Changing a minibinder against ribosomal protein L7ae

Target sequence: MQNVESGQNKETAKQTADRSSENKIRAYLGFSLRNKTLTLGTDGIEALKKGVRLLIADETIGATAKKRLIACAAEMKCPLYLYRGNIGVFISRPAVKAAALKDKNLADALEKTVRANEQWKLYSGGEI

Starting binder sequence: QEEEEEEEERKKRISKLFIQVVEKMDDPEQIRSFGRRIMSEKSDKEMEEELERYLEALEEEAQ

A model of the two together, with the target as the first chain:
Amino acid sequence: MQNVESGQNKETAKQTADRSSENKIRAYLGFSLRNKTLTLGTDGIEALKKGVRLLIADETIGATAKKRLIACAAEMKCPLYLYRGNIGVFISRPAVKAAALKDKNLADALEKTVRANEQWKLYSGGEI
Amino acid sequence: QEEEEEEEERKKRISKLFIQVVEKMDDPEQIRSFGRRIMSEKSDKEMEEELERYLEALEEEAQ
Repeated sequence: MQNVESGQNKETAKQTADRSSENKIRAYLGFSLRNKTLTLGTDGIEALKKGVRLLIADETIGATAKKRLIACAAEMKCPLYLYRGNIGVFISRPAVKAAALKDKNLADALEKTVRANEQWKLYSGGEI
Repeated sequence: QEEEEEEEERKKRISKLFIQVVEKMDDPEQIRSFGRRIMSEKSDKEMEEELERYLEALEEEAQ
């Protein structure tokens, strides 16, 4: 009777780790939003003069917006990570395609998590 | 003045505590449930106290 529950029906260790990583990302972004340390959208991010610890954006964000974020990352001397999905889904705001973390602790924790997640890539420059 | 500095320091403690709790979790369902529940309406003081209790409980379960 249990033939339908072959090992293929059970989640692999990698699949579990991926879901844990995704849920940690959701938790860190949600908490940053709660603490008012998450700035949403390219216009808002450009208005910041200091204090940006980490930038994140959808990989598919428009070319103009991406150039603006790259400039902000250079000015703030902080990393920019690109997500293969929509970052707004993590905070239930699907129109959001870019965000800046201003809390050092949450930014460091998020960076540690996304660095190990293959759906996220550190922007390494090269293209203008 | 000093009250504002105390509140700013509490916010830093809360973020550190939150991260410590989440980092000790490996079960996706536990992480999702915790993230949803902890976001309920709470003052920063209540949040700090709850996070301290939760971290202690997690550390005892882990050893």

The target is the 50S ribosomal protein L7ae from Bacillota, and the binder is a three-helix protein of 63 residues. The site is mostly helical. One target stretch runs from T16 through K24, Y28 and F31 to R34 and N35, and another supplies N105, L106, A109 and K112. Binder helix 1 meets both stretches, while helices 2 and 3 meet the first.

All structures and shifts in binding described here come from prediction, not from measurement. Each design changes the parent sequence, meaning the best binder up to that point.

The first design is I14V/E29W. Binder I14 rests against target F31, and E29 forms a salt bridge with target R19. Predicted affinity shows no real departure from that of the parent sequence, which stays in place. Valine still reaches F31, while tryptophan finds no lasting partner. The salt bridge to R19 appears dispensable.

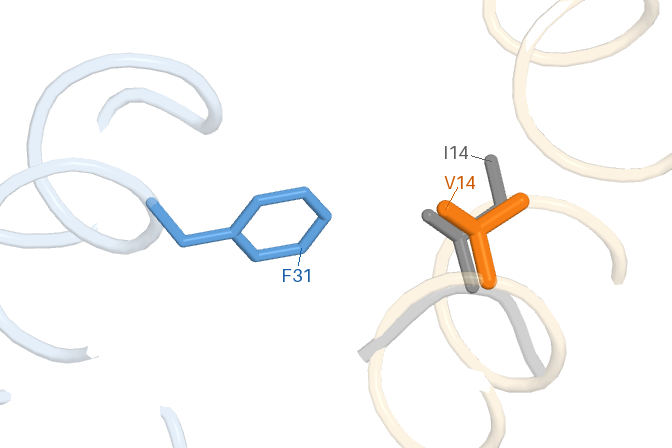
I14V beside target F31, with the old side chain in gray, the new one in orange and target residues in blue. Each close-up shows one of several predicted models, with close polar atoms joined by dashes; some don't hold up in repeat predictions, and the text doesn't count them.

Consider D27L/P28I. Binder D27 is a loop residue without a regular partner, while P28, in helix 2, lies against target T16, R19 and S20 and makes a backbone hydrogen bond to N23. Predicted affinity falls sharply, and the pair is dropped. The binder can no longer be placed reliably on the target. Aspartate and proline both suit the beginning of a helix, so either replacement may disturb this turn.

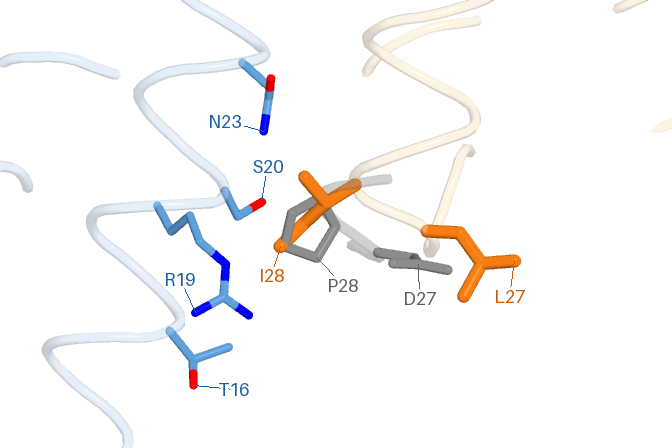
P28I and D27L with target T16, R19, S20 and N23.

In S15T/D44W, the binder's original serine hydrogen-bonds to target N105 and touches L106, and its aspartate in helix 3 pairs with target R34. The changes strengthen the predicted association, and this design becomes the parent sequence. T15 contacts target F31 and L106 and hydrogen-bonds to N35, while W44 covers F31, R34 and N35. Binder E23 also trades its salt bridge with target K112 for a backbone hydrogen bond to K24. Added nonpolar surface around F31 is a plausible cause, though the credit belongs to the pair.

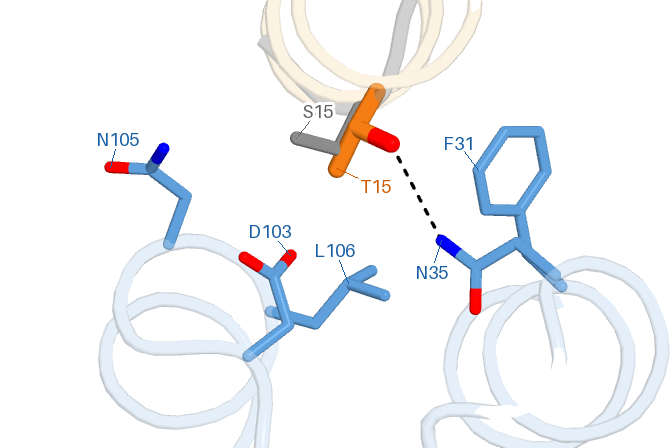
S15T with target F31, N35, D103, N105 and L106.

Next comes D26E, at a binder loop residue that makes a backbone hydrogen bond to target S20. The result is predicted to bind about as tightly as the parent sequence and is not kept. Glutamate preserves both the bond and the charge, so the extra length seems to matter little.

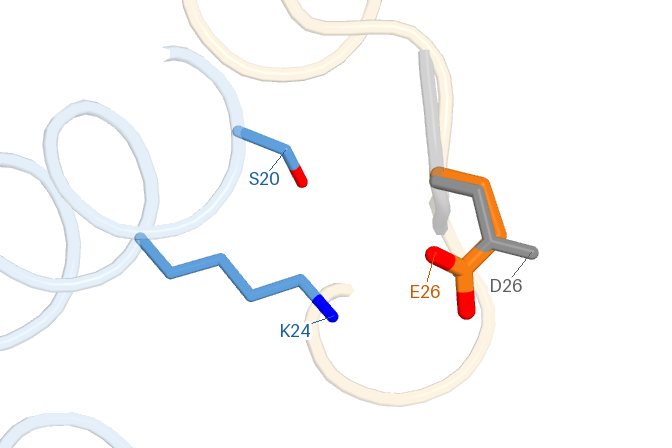
D26E with target S20 and K24.

I19M/I31T replaces two binder isoleucines. I19 sits against target N105, L106 and A109, and I31 against target S20, N23 and K24. Predicted affinity shows a steep decline, and the parent sequence stands. No dependable bound arrangement emerges. Methionine is longer and more flexible than isoleucine, and threonine is smaller and more polar, so either could spoil a close fit.

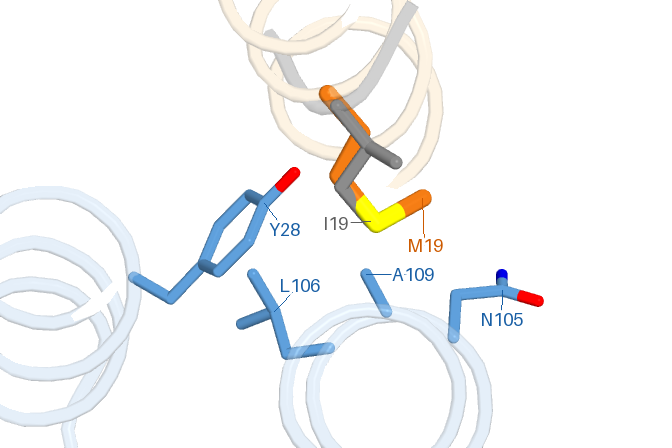
I19M with target Y28, N105, L106 and A109.

Take E23Q/R32P. Binder E23 has a backbone hydrogen bond to target K24, and R32 touches target N23 while lying near the similarly charged R26. Affinity is predicted to be much lower, so the pair is discarded. Q23 only grazes target K24, Y28 and A109. P32 still meets N23 and binder I19 gains target Y28, but binder V22, M25 and D26 lose backbone hydrogen bonds to target K24 and S20. A proline within helix 2 probably distorts this region, although the lost charge at position 23 may contribute.

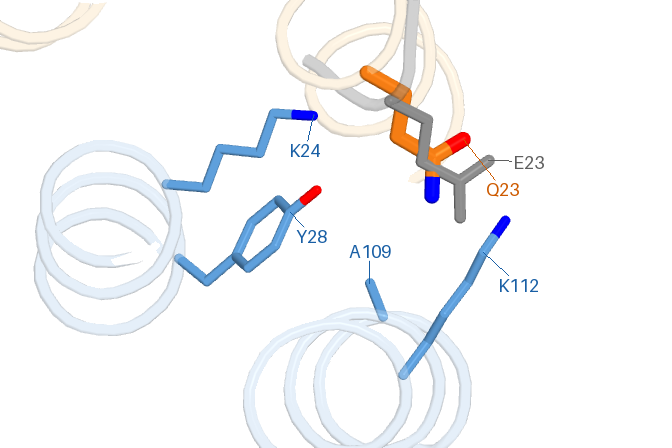
E23Q with target K24, Y28, A109 and K112.

I31N changes only the binder isoleucine that lies against target S20, N23 and K24. It greatly weakens the predicted association and is not retained. Asparagine makes only faint contact with N23 and K24. Binder V22 picks up target A27, but V22, E23 and M25 all lose their backbone hydrogen bonds to K24. A nonpolar side chain at position 31 seems to seat the neighboring loop, which would also account for the earlier result with threonine.

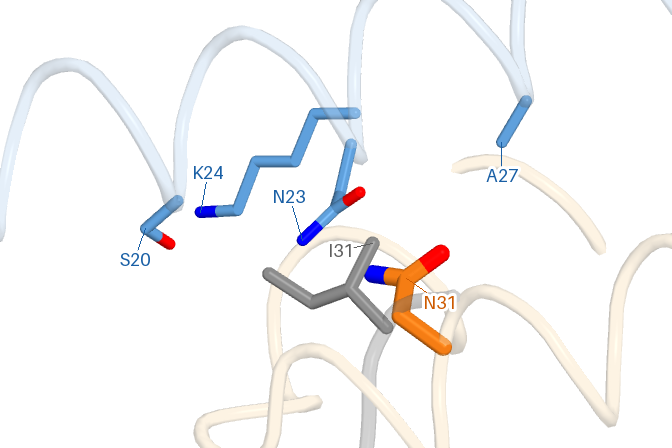
I31N with target S20, N23, K24 and A27.

With W44F, the residue under examination is the binder tryptophan covering target F31, R34 and N35. The design is expected to bind about as tightly as the parent sequence, and tryptophan stays. Phenylalanine holds on to N35 alone, so the wider reach of tryptophan appears unnecessary.

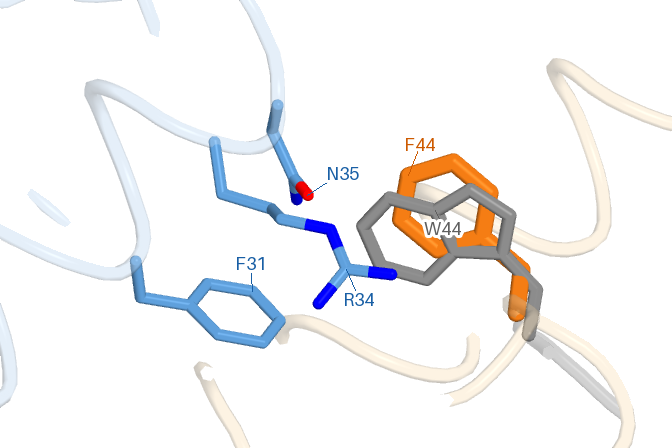
W44F with target F31, R34 and N35.

In T15R/E29W, the starting points are binder T15, which touches target F31 and L106 and hydrogen-bonds to N35, and E29, which pairs with target R19. Predicted affinity is essentially level, and neither change is adopted. Arginine keeps the threonine's partners and adds a salt bridge to target D103. W29 again has no regular partner, and binder E23 loses its bond to target K24. The gains and losses may cancel, or these exposed interactions may simply be worth little.

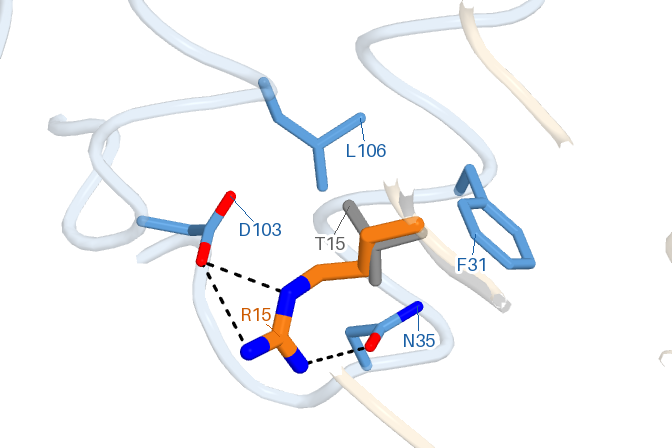
T15R with target F31, N35, D103 and L106.

Now consider I19V/S43E. Binder I19 contacts target N105, L106 and A109, and loop residue S43 brushes target R34. Predicted affinity is neither raised nor lowered appreciably, leaving the parent sequence as it is. Valine reaches the same residues, while glutamate forms no lasting link to R34 despite their opposite charges. Valine shares isoleucine's branching near the backbone, which may preserve the fit.

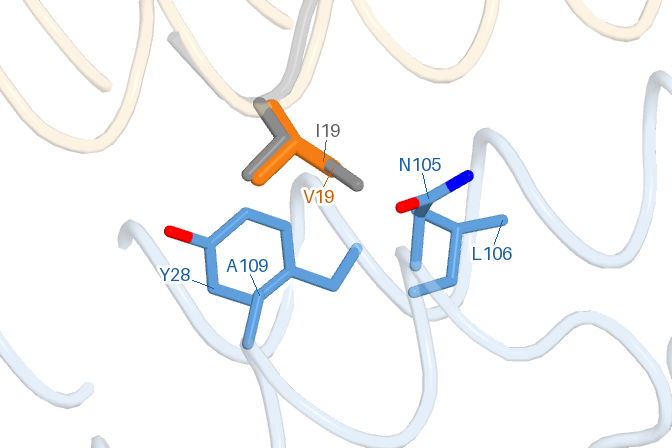
I19V with target Y28, N105, L106 and A109.

I38L alters a residue in binder helix 2 that only skims target R34. It has little effect on the predicted association and is set aside. L38 gains a backbone hydrogen bond to R34 with no evident benefit. Two nonpolar side chains of equal size seem interchangeable here.

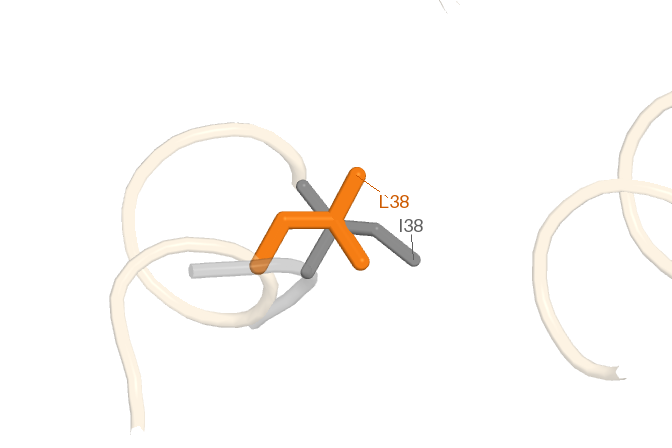
I38L, with no target residue near enough to be drawn.

E41K reverses the charge of a binder loop residue that has no consistent target partner. The result is a tighter predicted binder and becomes the parent sequence. K41 makes a backbone hydrogen bond to target R34, while binder V22 loses its bond to target K24 and M39 loses contact with target G30. Since lysine forms no salt bridge, the gain may come from a better-placed loop, though the contacts do not settle the matter.

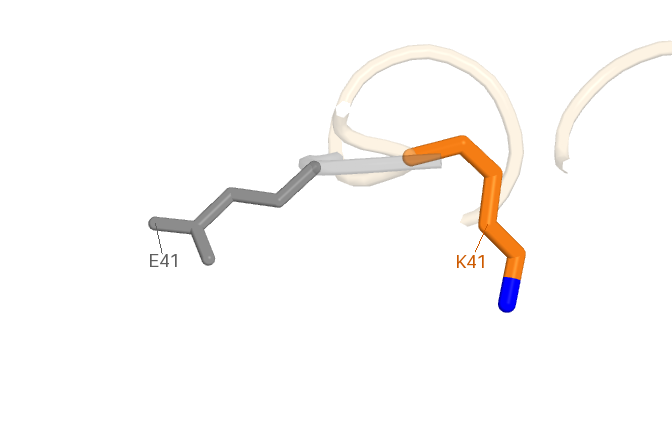
E41K, with no target residue close enough to appear.

In K41Q/M47I, binder K41 starts with that bond to target R34, and M47, in helix 3, lies against target F31 and R34. Predicted affinity scarcely departs from that of the parent sequence, which is retained. Glutamine keeps the backbone bond, suggesting that position 41 need not be positive. I47 only brushes R34, and binder I14 loses contact with F31, both at little apparent cost.

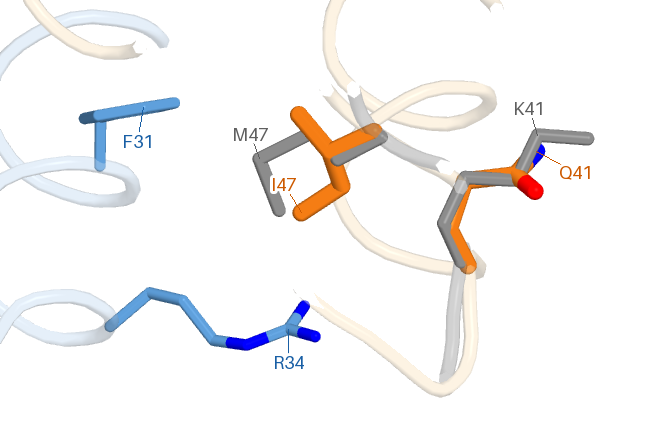
M47I and K41Q with target F31 and R34.

Consider next I14A/R32A. Binder I14 rests on target F31, and R32 lies against target N23 and R26, close to the latter's positive charge. Predicted affinity is raised, and both changes enter the parent sequence. The alanines make only slight contact, A14 with F31 and A32 with N23. Removing the repulsion from R26 is a likely benefit, and alanine, unlike the proline tried at position 32, favors a helix. Neither change is tested alone, however.

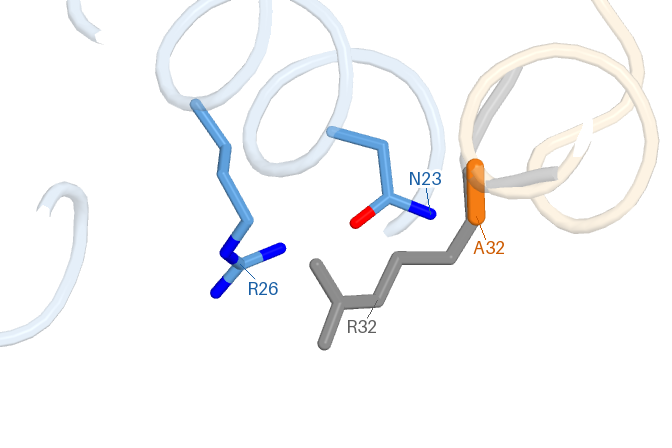
R32A with target N23 and R26.

I38A/M39L changes adjacent binder residues. I38 lightly touches target F31 and R34, while M39 lies firmly against both and makes a backbone hydrogen bond to R34. The pair weakens the predicted association and is dropped. A38 now meets F31, but L39 contacts only target G30. The loss of the hold on R34 may explain the decline, with either change possibly responsible.

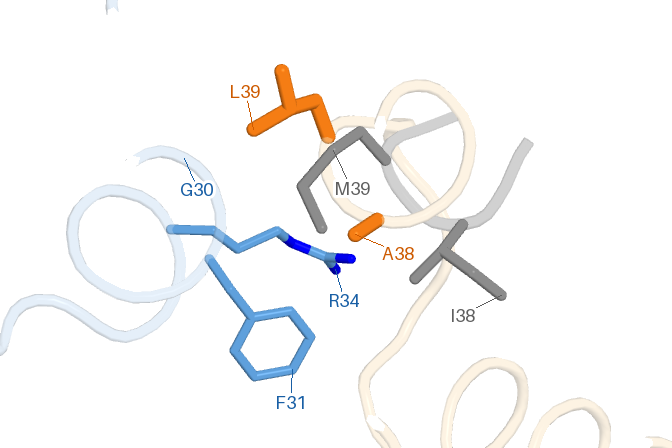
M39L and I38A with target G30, F31 and R34.

The pair I38V/K41D again involves binder I38, at the fringe of target F31 and R34, along with K41 and its backbone bond to R34. This is predicted to be a looser binder, and the parent sequence remains. V38 contacts F31, and both V38 and binder K42 gain backbone bonds to R34, but D41 has no regular partner and M39 loses R34 altogether. An acidic residue at position 41 may misplace the loop, as glutamate perhaps did, or the smaller side chain at 38 may shift it.

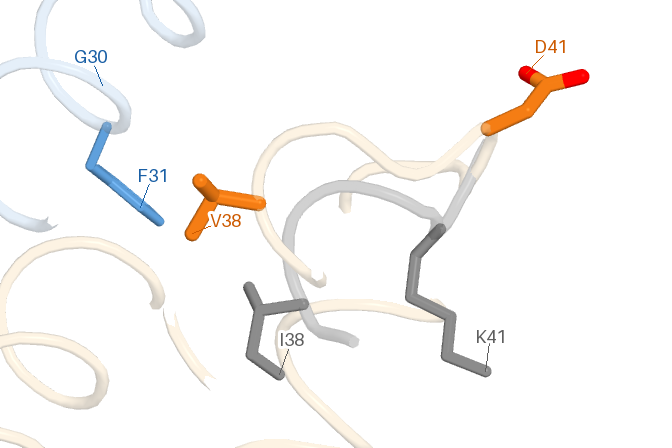
I38V and K41D with target G30 and F31.

In I19F/P28N, binder I19 begins against target N105, L106 and A109, and P28 against target T16, R19 and S20, with a backbone bond to N23. Predicted affinity shows a large decline, and neither change is kept. F19 loses L106, and N28 retains only S20 and the bond to N23. Binder K11 gains target N35, but K16 loses target N105 and I31 loses target S20. Phenylalanine may be too bulky, asparagine may be a poor substitute for the compact proline ring, or both.

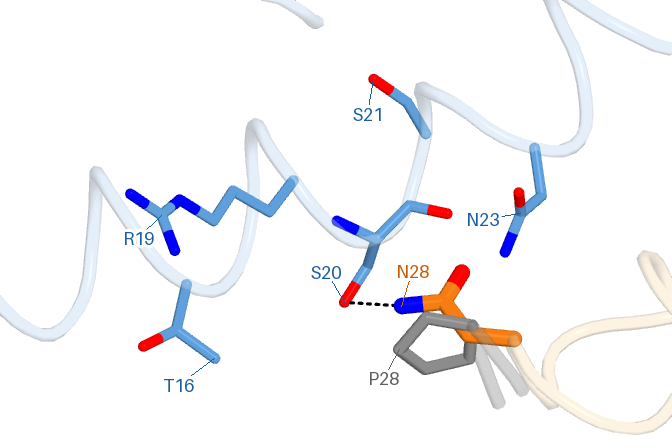
P28N with target T16, R19, S20, S21 and N23.

Take E29R/K42R, where binder E29 pairs with target R19 and K42 just reaches target R34. Predicted affinity is about the same, so the parent sequence is unchanged. R29 has no lasting partner, and R42 remains marginal to R34. Even charge reversal at position 29 is tolerated, again suggesting that its salt bridge adds little.

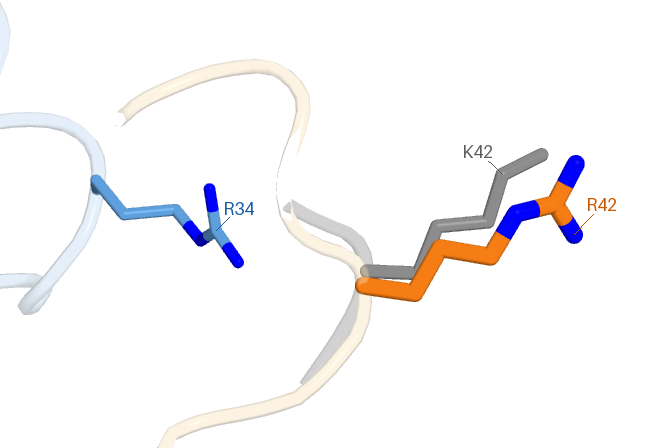
K42R with target R34.

Q1S/M39L combines a change at the binder's first residue, which has no regular target contact, with one at M39, which lies against target F31 and R34 and bonds to R34 through the backbone. The predicted association is essentially unaltered, and the pair is not adopted. S1 gains no partner, while L39 keeps the methionine's interactions and adds target G30. Leucine is thus acceptable beside I38, which points to I38A, alone or in combination, as the cause of the I38A/M39L decline.

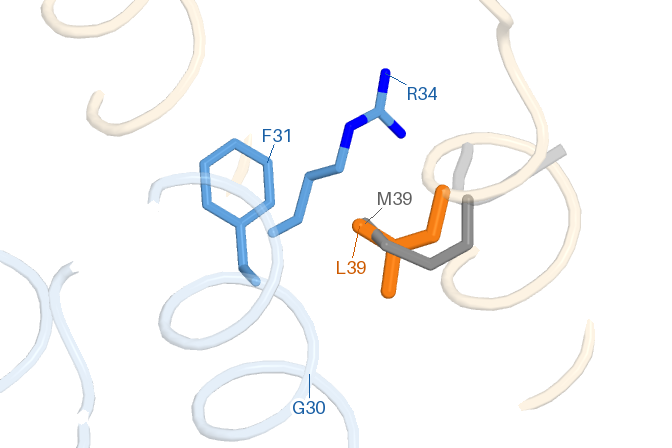
M39L with target G30, F31 and R34.

The best design overall carries I14A/S15T/R32A/E41K/D44W and is predicted to bind far more strongly than the starting binder, with a confidently modelled interface.

Final binder sequence: QEEEEEEEERKKRATKLFIQVVEKMDDPEQIASFGRRIMSKKSWKEMEEELERYLEALEEEAQ

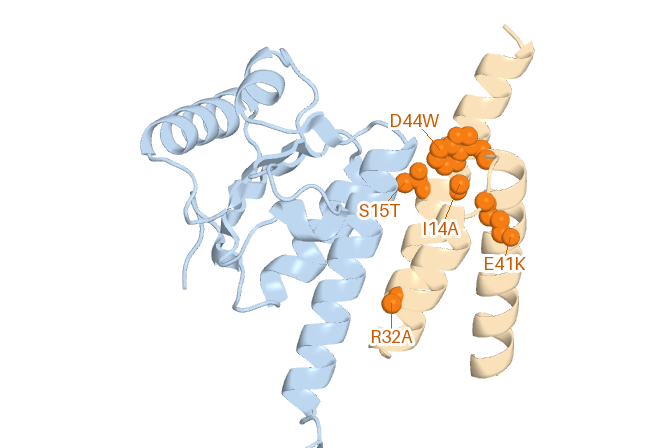
The whole final complex, with the target in pale blue, the binder in pale orange and side chains that differ from the start as orange spheres.

For this target, the predictions favor nonpolar coverage of F31 and its neighbors, supplied by binder T15, F18, M39, W44 and M47. Position 44 accepts either aromatic residue tried, and 39 accepts methionine or leucine. Against target N105, L106 and A109, isoleucine or valine suits position 19, whereas methionine and phenylalanine appear only in pairs that fare much worse. F18 and V22 cover target Y28 but are never varied.

Near target S20, N23 and K24, the predictions favor isoleucine at binder position 31, the clearest single requirement. With less certainty, they favor keeping P28 and placing alanine at 32, clear of target R26. Near target R34, they prefer lysine or glutamine at 41 and isoleucine or leucine at 38. The salt bridge from E29 seems optional.

The predictions argue against a polar residue at 31 and an acidic one at 41. On the evidence of paired changes, they also discourage proline at 32 and a smaller side chain at 38.